Side-chain swaps in an antibody Fv against a DsrE family protein

The target was a DsrE family protein: MTYKAIIQLMSGDEAVIKSMASQISNLRTALDNNVEVELVCHGQSADFVVNAGNKWGDIIQKLLSMSVKIVACENMLKARNISAVQLYPGIKTVPAAIAELVIKQQEGWSYIKAGF

The starting Fv, with each chain numbered sequentially: VH: QVQLVQSGAEVKKPGASVKVSCKASGYSSTYKVIHWVRQAPGQGLEWMGYIEAEDGEANYHQNFKDRVTMTRDTSISTAYMELSRLRSDDTAVYYCARSLYTKHYGSLMDPWGQGTTVTVSS VL: DIVMSQSPSSLSASVGDRVTITCKSSQSLYASGNKLNYLAWYQQKPGKSPKLLIYWASKRQSGVPDRFSGSGSGTDFTLTISSLQPEDFATYYCQQLYSGYTFGQGTKLEIK

Structure prediction before any mutation:
């Protein structure tokens, strides 16, 4: 049996992002790496997923190396005129973060909000 | 150190396809992206796209989107670029290059493969 | 696509000369989020693959001699070679990494 977690990031705040990264590492350790993790980024988190100006490369690379799927909301990207080629390499997209959250929860994924 | 070794030179006729390989060797413990860049004789460098080596997802420049397919085989640490419906102006040296994933280096191209010459002539 | 324009297209110089190559982008490459300019410089010798020299406009890659330096910000960037050596005769490319991965057309540096 593989556990499945979907994590919502809506903030660009440093404290939130660092806490989230630690919590994902702790989750994987606690479940003996027997967990699929998807991180859904929308709202105020655009700076986490965009390549130019990104301050989170070490965190992103660590998450990707743990097979965490990082997805950006296309609606968030469109609102900011951000194209897929501008994303930090390895980050994917979904049409709408809210829809992705609903779909995965109905598929039995556990929902976790990143941050406070 | 990571080294990228590419397949040998190819001669093709217009309308054919070519598939170039790029094998990574050496230590590689991090998630990586492999870029493909070409250079026509006497001309500059043209970015074609990249593939994410671990999951096989690709991102193509729009000029190549309809003719290029990038794939990989993780068991042998090898990326592939296939260009179809070749034209004489596809004659070029085709390079692969790795993107280093670090805090500030998410898109830098280092190292590069040695290049693969593809000649398209009738 | 961000357009990258290099100047000059070619130049001739002698060993020991100081050489300056410029690169201009159609949009700013400066990112306020991390205060970096997303500009790199590459060297390519005839028959060889490109080699990364400078990244973030001014930082030398490991193993690159001190005579290579990069400067500039926003839309205007410069590569300087302070005292040319015989092995420096090559073609030099700038590259933007702000939005996509486009290269300048190159500057060929030849022996005089």
């Amino acid at each position: 049996m593989t556990y499945k977690a979907i994590i919502q990031l809506m903030s660009g705040d440093e404290a939130v992002i660092k806490s989230m990264a630690s919590q994902i590492s702790n989750l994987r350790t606690a479940l003996d790496n027997n967990v699929e993790v998807e991180l859904v980024c929308h709202g105020q988190s655009a700076d986490f997923v965009v390549n130019a100006g990104n301050k989170w490369g070490d965190i992103i690379q660590k998450l990707l190396s743990m097979s965490v799927k990082i997805v950006a909301c296309e609606n968030m990207l469109k609102a900011r005129n951000i194209s897929a080629v501008q994303l930090y390499p390895g980050i994917k997209t979904v049409p709408a973060a809210i829809a992705e959250l609903v779909i995965k929860q109905q598929e039995g994924w556990s929902y976790i909000k990143a941050g406070f | 150190q990571v080294q990228l070794v590419q397949s040998g030179a190819e001669v093709k006729k217009p309308g054919a396809s070519v598939k170039v390989s790029c094998k990574a060797s050496g230590y590689s413990s991090t998630y990586k992206v492999i870029h493909w860049v070409r250079q026509a004789p006497g001309q500059g460098l043209e970015w074609m796209g990249y593939i994410e080596a671990e999951d096989g997802e690709a991102n193509y420049h729009q000029n190549f989107k309809d003719r290029v397919t990038m794939t990989r085989d993780t068991s042998i640490s090898t990326a592939y670029m296939e260009l179809s419906r070749l034209r004489s102006d596809d004659t070029a040296v085709y390079y692969c290059a790795r993107s280093l994933y670090t805090k500030h280096y998410g898109s830098l191209m280092d190292p590069w493969g040695q290049g693969t010459t593809v000649t398209v002539s009738s | 696509d961000i357009v990258m324009s290099q100047s000059p297209s070619s130049l001739s110089a002698s060993v020991g000369d100081r050489v300056t190559i410029t690169c201009k982008s159609s949009q700013s490459l400066y990112a306020s989020g991390n205060k970096l300019n997303y500009l790199a410089w590459y060297q390519q010798k005839p028959g060889k693959s490109p080699k990364l020299l400078i990244y973030w406009a001014s930082k030398r890659q490991s193993g690159v001699p001190d005579r290579f330096s990069g400067s500039g910000s926003g839309t205007d960037f410069t590569l300087t070679i302070s005292s040319l050596q015989p092995e420096d005769f090559a073609t030099y490319y700038c590259q933007q990494l702000y939005s996509g991965y486009t290269f300048g057309q190159g500057t060929k540096l030849e022996i005089k």

All structures and binding effects here are model predictions, and experiments might tell a different story.

Candidate 1 combined VH Tyr101Asn, VH Thr102Phe, VL Tyr38Phe and VL Ser99Asp. Computationally, it bound far less favorably than the starting design, which remained the parent sequence. In the parent, VH Tyr101 rested against target Gln61 and Pro89, and the backbone of VH Thr102 hydrogen-bonded to target Gln61 and Tyr88. VL Tyr38 hydrogen-bonded to the target backbone at Asn51 and Gly53, while VL Ser99 lay against target Gln86. The variant could not be placed reliably, so its contacts were unknown. Losing the ring at VH 101 or the hydroxyl at VL 38 could have hurt, but no single swap could be blamed.

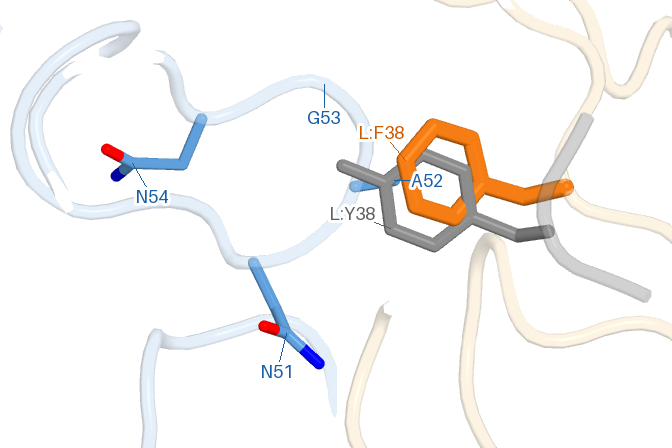
VL Tyr38Phe near target Asn51, Ala52 and Gly53, with the old side chain in gray, the new one in orange and the target's residues in blue. Throughout, dashed lines are the polar contacts of just the one model drawn; the text counts only contacts that most of the models share.

Candidate 2 paired VH Glu52Asp with VH Thr102Asn. Think of the pair as a predicted upgrade to binding, and both swaps entered the parent sequence. In CDR-H2, the shorter Asp52 gave up a hydrogen bond to the backbone of target Gly90, but kept the salt bridge with target Lys92 and now also sat against that lysine. In CDR-H3, Asn102 retained the backbone hydrogen bond to target Gln61 and lost the one to Tyr88. Elsewhere, VH Asn59 gained a hydrogen bond to the backbone of target Ala84. The shorter acid may have let CDR-H2 settle closer, though this candidate did not separate the swaps.

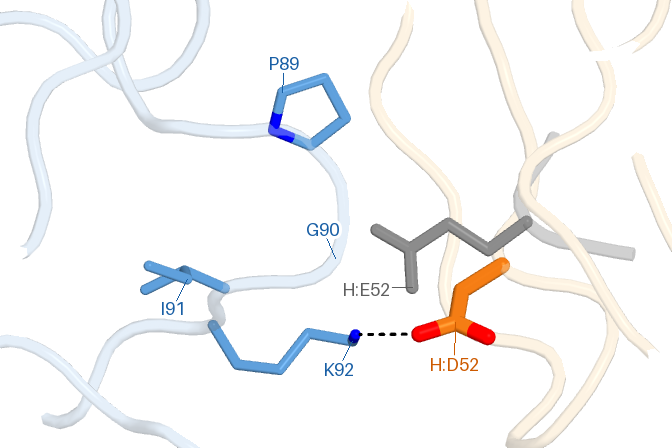
VH Glu52Asp beside target Gly90 and Lys92.

Candidate 3 made the CDR-H2 swap VH Glu57Tyr. The computed binding call was an improvement on the parent sequence, and the tyrosine was carried forward. Both the old and new side chains leaned on target Lys92, and the glutamate had formed no salt bridge there despite its charge. An aromatic ring probably offered a better surface for the lysine's long hydrocarbon stem, with VH Asp52 already supplying a countercharge.

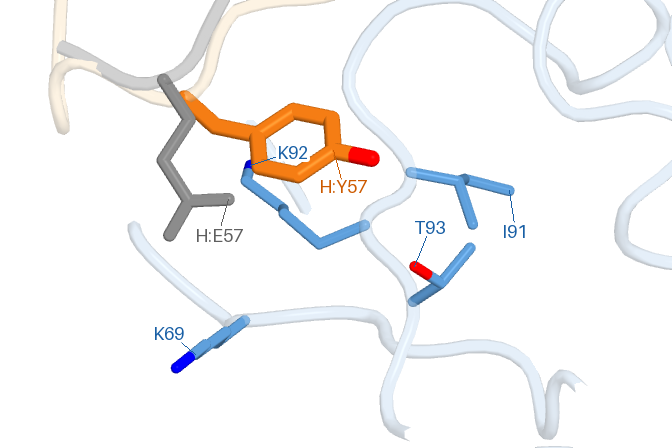
VH Glu57Tyr with target Lys69, Ile91, Lys92 and Thr93.

Candidate 4 carried VL Asn34Thr in CDR-L1. Modelling suggested much poorer binding to the target, so the swap was dropped. The asparagine had fitted against target Gly53 and hydrogen-bonded to the backbone of target Asn54. No dependable pose emerged with threonine. It is also polar, but it is shorter and branches next to the backbone, so it may have been unable to match the amide's reach and geometry.

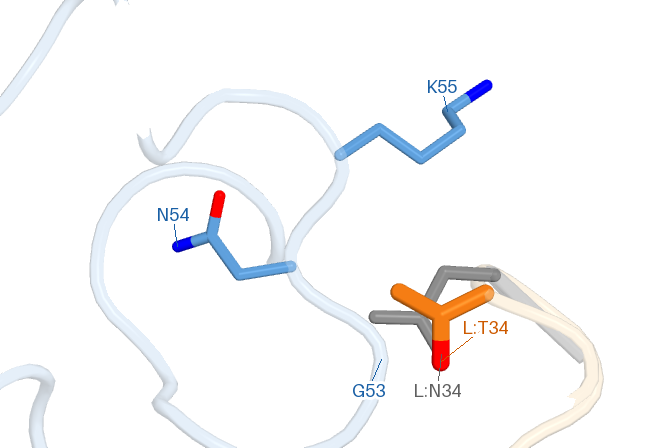
VL Asn34Thr next to target Gly53, Asn54 and Lys55.

Candidate 5 brought together VH Asn102His, VL Asn34Tyr, VL Tyr98Leu and VL Gly100Met. The prediction marked this set as strongly affinity-reducing, and none of it was kept. In the parent sequence, VH Asn102 bonded to target Gln61, VL Asn34 held target Gly53 and Asn54, and VL Tyr98 covered target Ala52. VL Gly100 shared a backbone-to-backbone hydrogen bond with target Val85. The variant's position on the target was uncertain. Replacing the VL 34 amide again, or adding bulk where glycine allowed a close approach, were plausible causes.

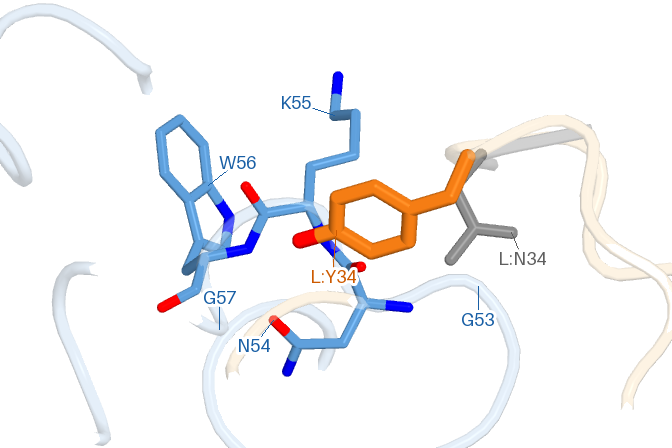
VL Asn34Tyr, laid onto the parent's pose, near target Gly53 through Gly57.

Candidate 6 restored the starting residue with VH Asn102Thr. In the model, it bound comparably to the parent sequence, which kept asparagine. Either residue hydrogen-bonded to target Gln61 through its own backbone, which likely explained why these small polar side chains were interchangeable. The result also hinted that VH Glu52Asp had supplied the gain in candidate 2.

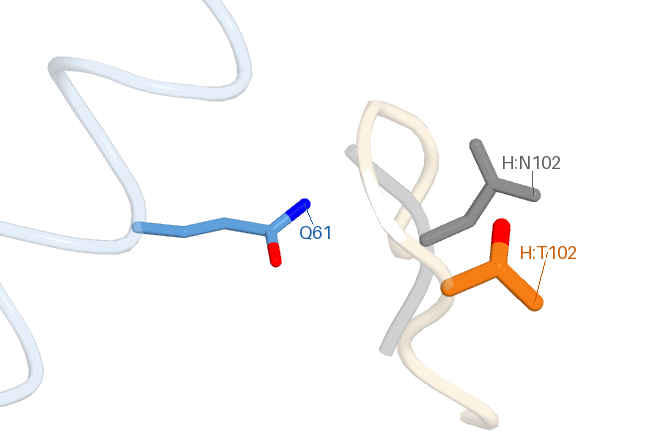
VH Asn102Thr beside target Gln61.

Candidate 7 introduced VH Tyr105Val in CDR-H3. This amounted to a neutral swap for predicted binding, and the parent sequence stayed as it was. The tyrosine had only grazed target Gln61 and Tyr88, and valine still brushed that same Tyr88. With so little of the ring engaged, there was apparently little to lose.

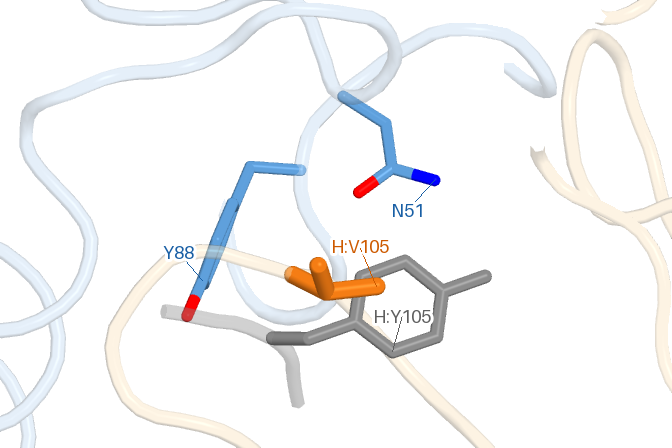
VH Tyr105Val with target Asn51 and Tyr88.

Candidate 8 made the CDR-H1 swap VH Tyr31Gly. The predicted binding call was essentially unchanged, and the swap was not adopted. The tyrosine had lain against target Leu64 and Gly90 and hydrogen-bonded to the target backbone at Pro89 and Gly90. Glycine made no lasting contact, and VH Lys103 also lost touch with target Asp58. The contacts did not explain why these losses cost so little.

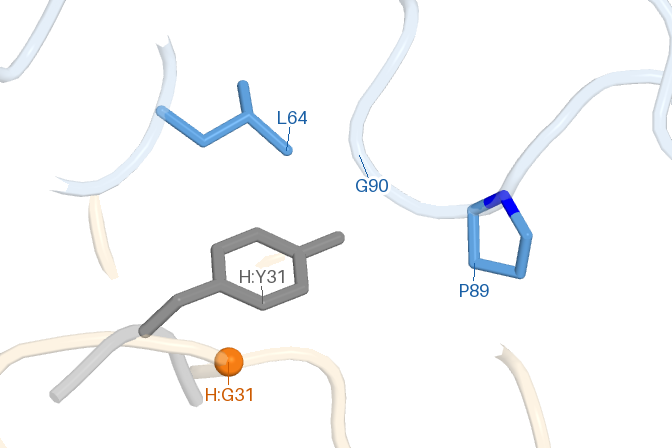
VH Tyr31Gly near target Leu64, Pro89 and Gly90.

Candidate 9 carried VH Ser99Leu at the base of CDR-H3. The calculation pointed to better binding, and leucine joined the parent sequence. Serine had made no consistent contact, whereas leucine reached target Pro89. A proline ring presents a nonpolar face, so covering it with a hydrophobic side chain was a likely source of the gain. That gain came even though VH Tyr31 lost its contact with target Leu64 and its hydrogen bond to the backbone of Pro89.

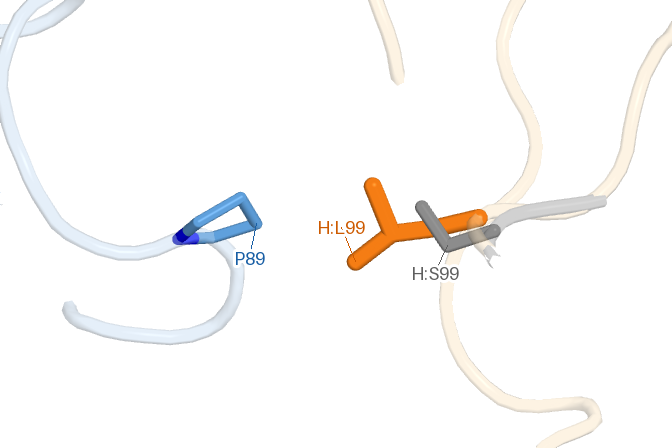
VH Ser99Leu beside target Pro89.

Candidate 10 introduced VH Ser28Thr in CDR-H1. It was predicted to be affinity-neutral, so the parent sequence kept serine. Neither residue engaged the target in any sustained way, and the extra methyl group presumably had nothing to bury itself against.

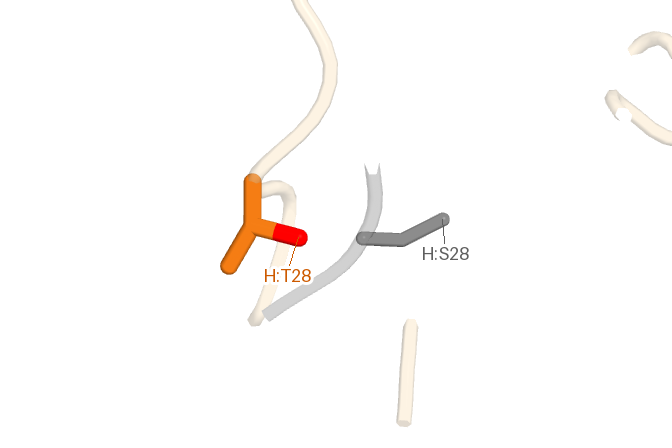
VH Ser28Thr, with no target residue close enough to be drawn.

Candidate 11 paired VL Ala31Gly with VL Tyr101Asp. Computationally, this binder fared far worse than the parent sequence, and both swaps were discarded. In CDR-L1, the alanine had nestled against target Ala52, while glycine merely skimmed target Gly53. In CDR-L3, the tyrosine had lightly touched target Pro89, and aspartate found no stable partner. Glycine may have removed a useful methyl group and loosened its loop, or aspartate may have put a charge in nonpolar surroundings. Their effects could not be told apart.

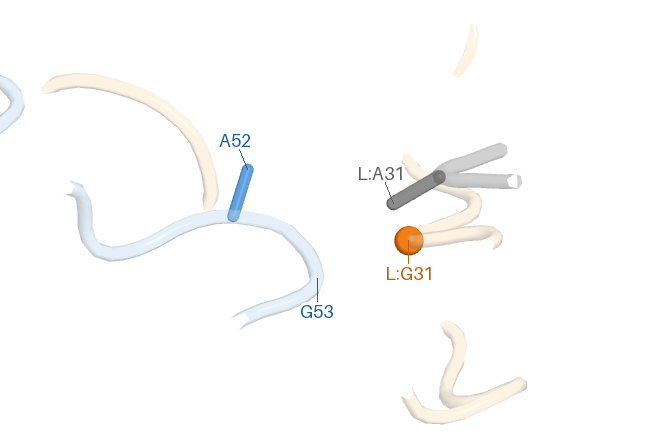
VL Ala31Gly next to target Ala52 and Gly53.

Candidate 12 made the CDR-H1 swap VH Val33Leu. It counted as an upgrade in modelled binding and became part of the parent sequence. Valine had scarcely reached target Gly90, but the longer leucine pressed against both Pro89 and Gly90. Nearby, VH Tyr31 regained contact with target Leu64, as did VH Tyr101 with target Pro89. The added carbon seemed to fill out the nonpolar cover over this target loop.

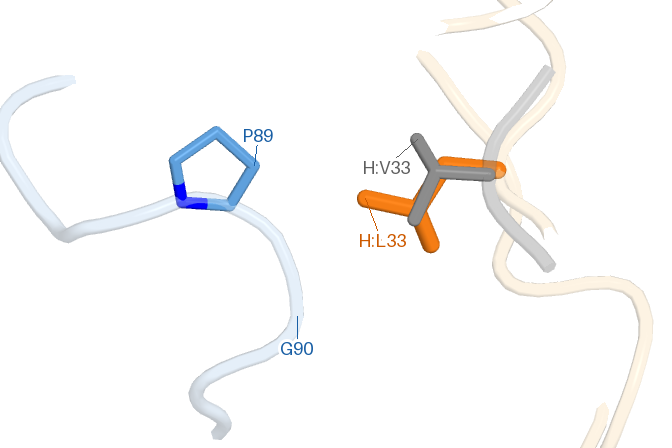
VH Val33Leu with target Pro89 and Gly90.

Candidate 13 combined Ser28Thr, Asp55Trp, Asn102Thr and Tyr105Val, all in VH. The computed call was improved binding, and the whole set passed into the parent sequence. VH Trp55 traded a salt bridge with target Lys92 for packing against both Lys69 and Lys92. VH Thr102 made the backbone hydrogen bond to target Gln61, which the parent's asparagine had by then lost. VH Thr28 stayed out of steady contact, and VH Val105 only grazed the target. Meanwhile, VH Tyr31 let go of target Leu64, and VH Lys103 lost a backbone hydrogen bond to target Gln61. Tryptophan's broad ring suits lysine side chains, and the other swaps had each been neutral in earlier parents. That made Asp55Trp a plausible contributor, but it was never tested alone.

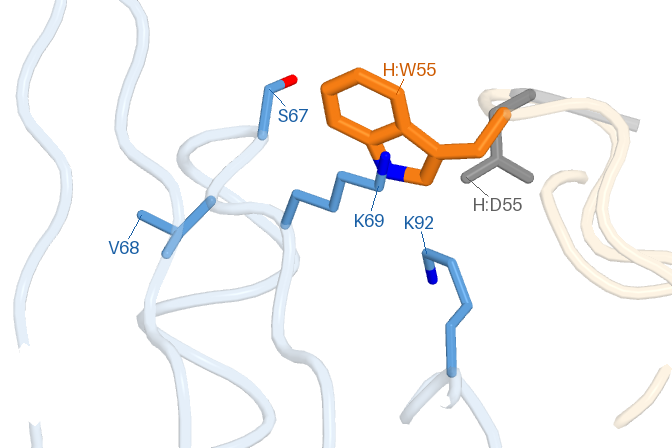
VH Asp55Trp near target Ser67, Val68, Lys69 and Lys92.

Candidate 14 carried VL Gly33Tyr and VL Tyr98Met. Modelling suggested far poorer binding, and neither swap was retained. VL Gly33 had sat just within reach of target Gly53 and Lys55, while VL Tyr98 had rested on target Ala52. The variant gave no trustworthy pose. A ring in place of glycine might have crowded the target loop, and flexible methionine might have been a poor substitute for tyrosine's flat face.

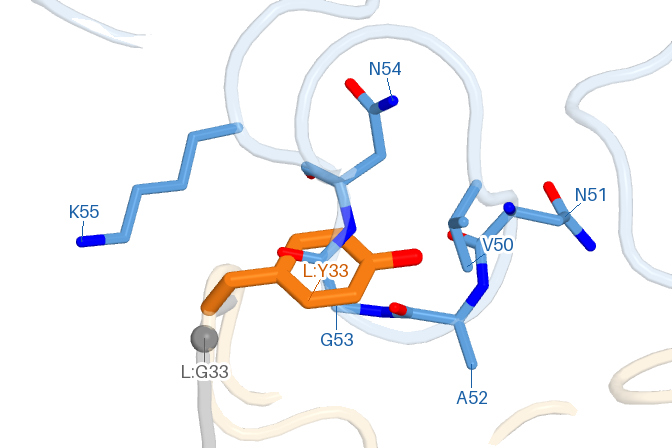
VL Gly33Tyr, laid onto the parent's pose, alongside target Val50 through Lys55.

Candidate 15 grouped the VH swaps Trp55Asp, Leu99Asp, His104Gly and Ser107Leu. The prediction labelled them sharply affinity-reducing, and the parent sequence stood. VH Asp55 recovered the salt bridge with target Lys92 but gave up tryptophan's packing on the lysines, and VH Asp99 hardly met target Pro89. VH Gly104 lost histidine's backbone hydrogen bond to target Tyr88 and made only glancing contacts. VH Leu107 exchanged a hydrogen bond to target Asn51 for packing against Asn51 and Pro89, and VH Thr102 lost its bond to target Gln61. Replacing large nonpolar side chains with acids at VH 55 and 99 was a reasonable suspect, though no swap was isolated here.

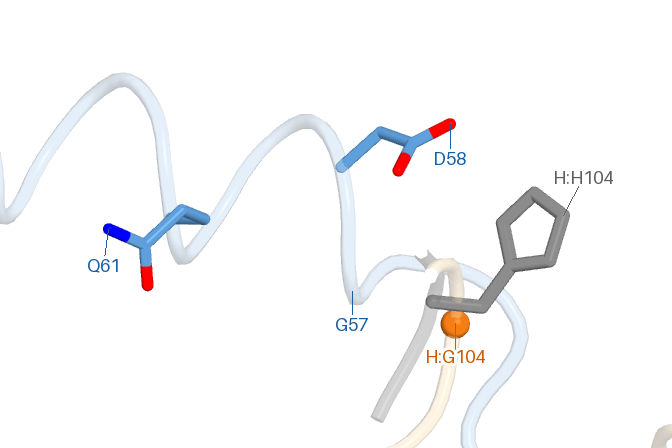
VH His104Gly with target Gly57, Asp58 and Gln61.

Candidate 16 introduced VH His104Tyr in CDR-H3. Computationally, it bound about as well as the parent sequence, so histidine stayed. Tyrosine lay against target Asp58 instead of making the backbone hydrogen bond to target Tyr88, and VH Ser107 lost its hydrogen bond to target Asn51. The new packing may have offset those losses, or the bonds may have contributed little.

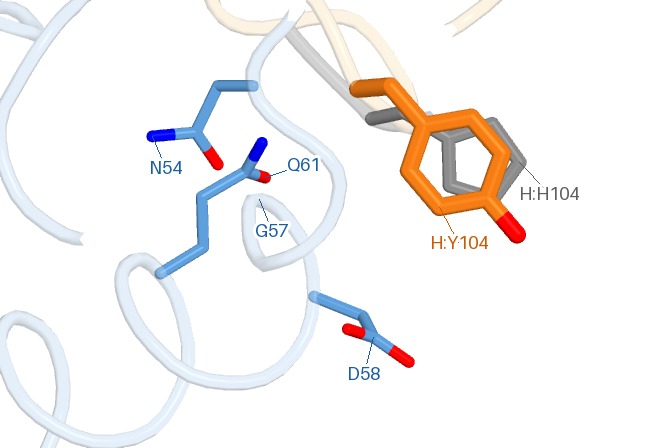
VH His104Tyr near target Asn54, Gly57, Asp58 and Gln61.

Candidate 17 tested VH His104Gly by itself. Think of it as neutral for predicted binding, and it was not carried forward. The glycine backbone hydrogen-bonded to target Tyr88 and also to Gln61, while VH Thr102 lost its own bond to that glutamine. With histidine, tyrosine and glycine all performing alike, the side chain at VH 104 appeared to matter little. The drop in candidate 15 therefore probably involved its other swaps.

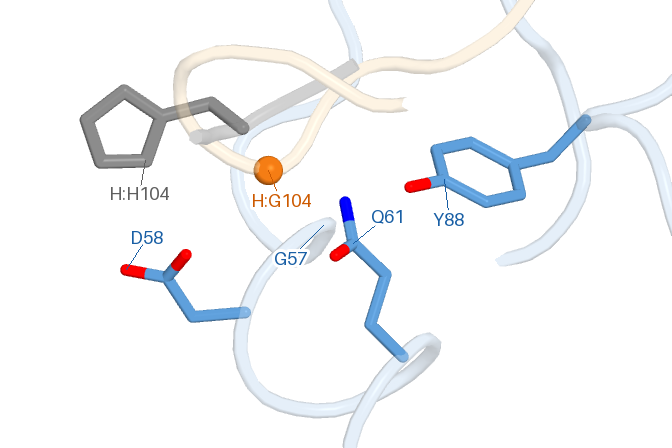
VH His104Gly beside target Gly57, Asp58, Gln61 and Tyr88.

The best design overall was candidate 13, which had a confidently modelled interface and was predicted to bind far better than the start. It differed from the start by Ser28Thr, Val33Leu, Glu52Asp, Asp55Trp, Glu57Tyr, Ser99Leu and Tyr105Val, all in VH, with position 102 back at threonine.

Its sequence: VH: QVQLVQSGAEVKKPGASVKVSCKASGYTSTYKLIHWVRQAPGQGLEWMGYIDAEWGYANYHQNFKDRVTMTRDTSISTAYMELSRLRSDDTAVYYCARLLYTKHVGSLMDPWGQGTTVTVSS VL: DIVMSQSPSSLSASVGDRVTITCKSSQSLYASGNKLNYLAWYQQKPGKSPKLLIYWASKRQSGVPDRFSGSGSGTDFTLTISSLQPEDFATYYCQQLYSGYTFGQGTKLEIK

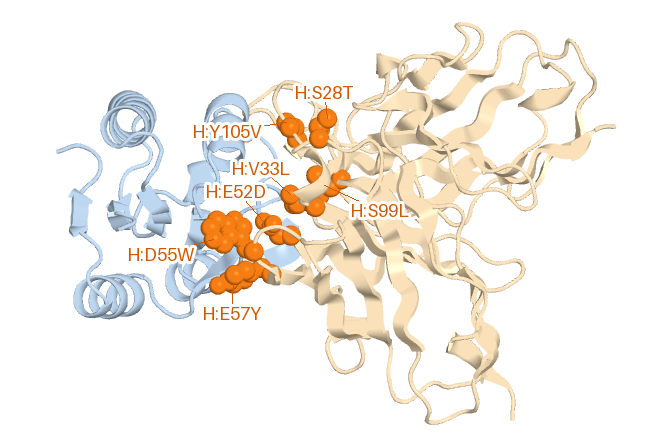
The whole final complex, with the target in pale blue, the binder in pale orange and the side chains that differ from the start as orange spheres.

Against this target, the predictions favored hydrophobic cover for the Pro89 and Gly90 loop, supplied by leucines at VH 33 and 99 alongside VH Tyr101. Around target Lys92 and Lys69, they favored a short acid at VH 52 for the salt bridge and aromatic rings at VH 55 and 57 for packing. Target Gln61 and Tyr88 were held partly through the CDR-H3 backbone, and the single swaps tried at VH 102, 104 and 105 made little difference, as did those at VH 28 and 31.

In VL, the predictions favored the residues already present. These were small Ala31 and Gly33, the Asn34 amide and the rings of Tyr38 and Tyr98 along the target's Asn51 to Lys55 loop, plus Gly100 against target Val85. Every candidate that altered VL was predicted to bind far worse, although only Asn34Thr was tested alone. The things to avoid appeared to be replacing that amide and, less certainly, adding bulk at the VL glycines or putting acids next to target Pro89.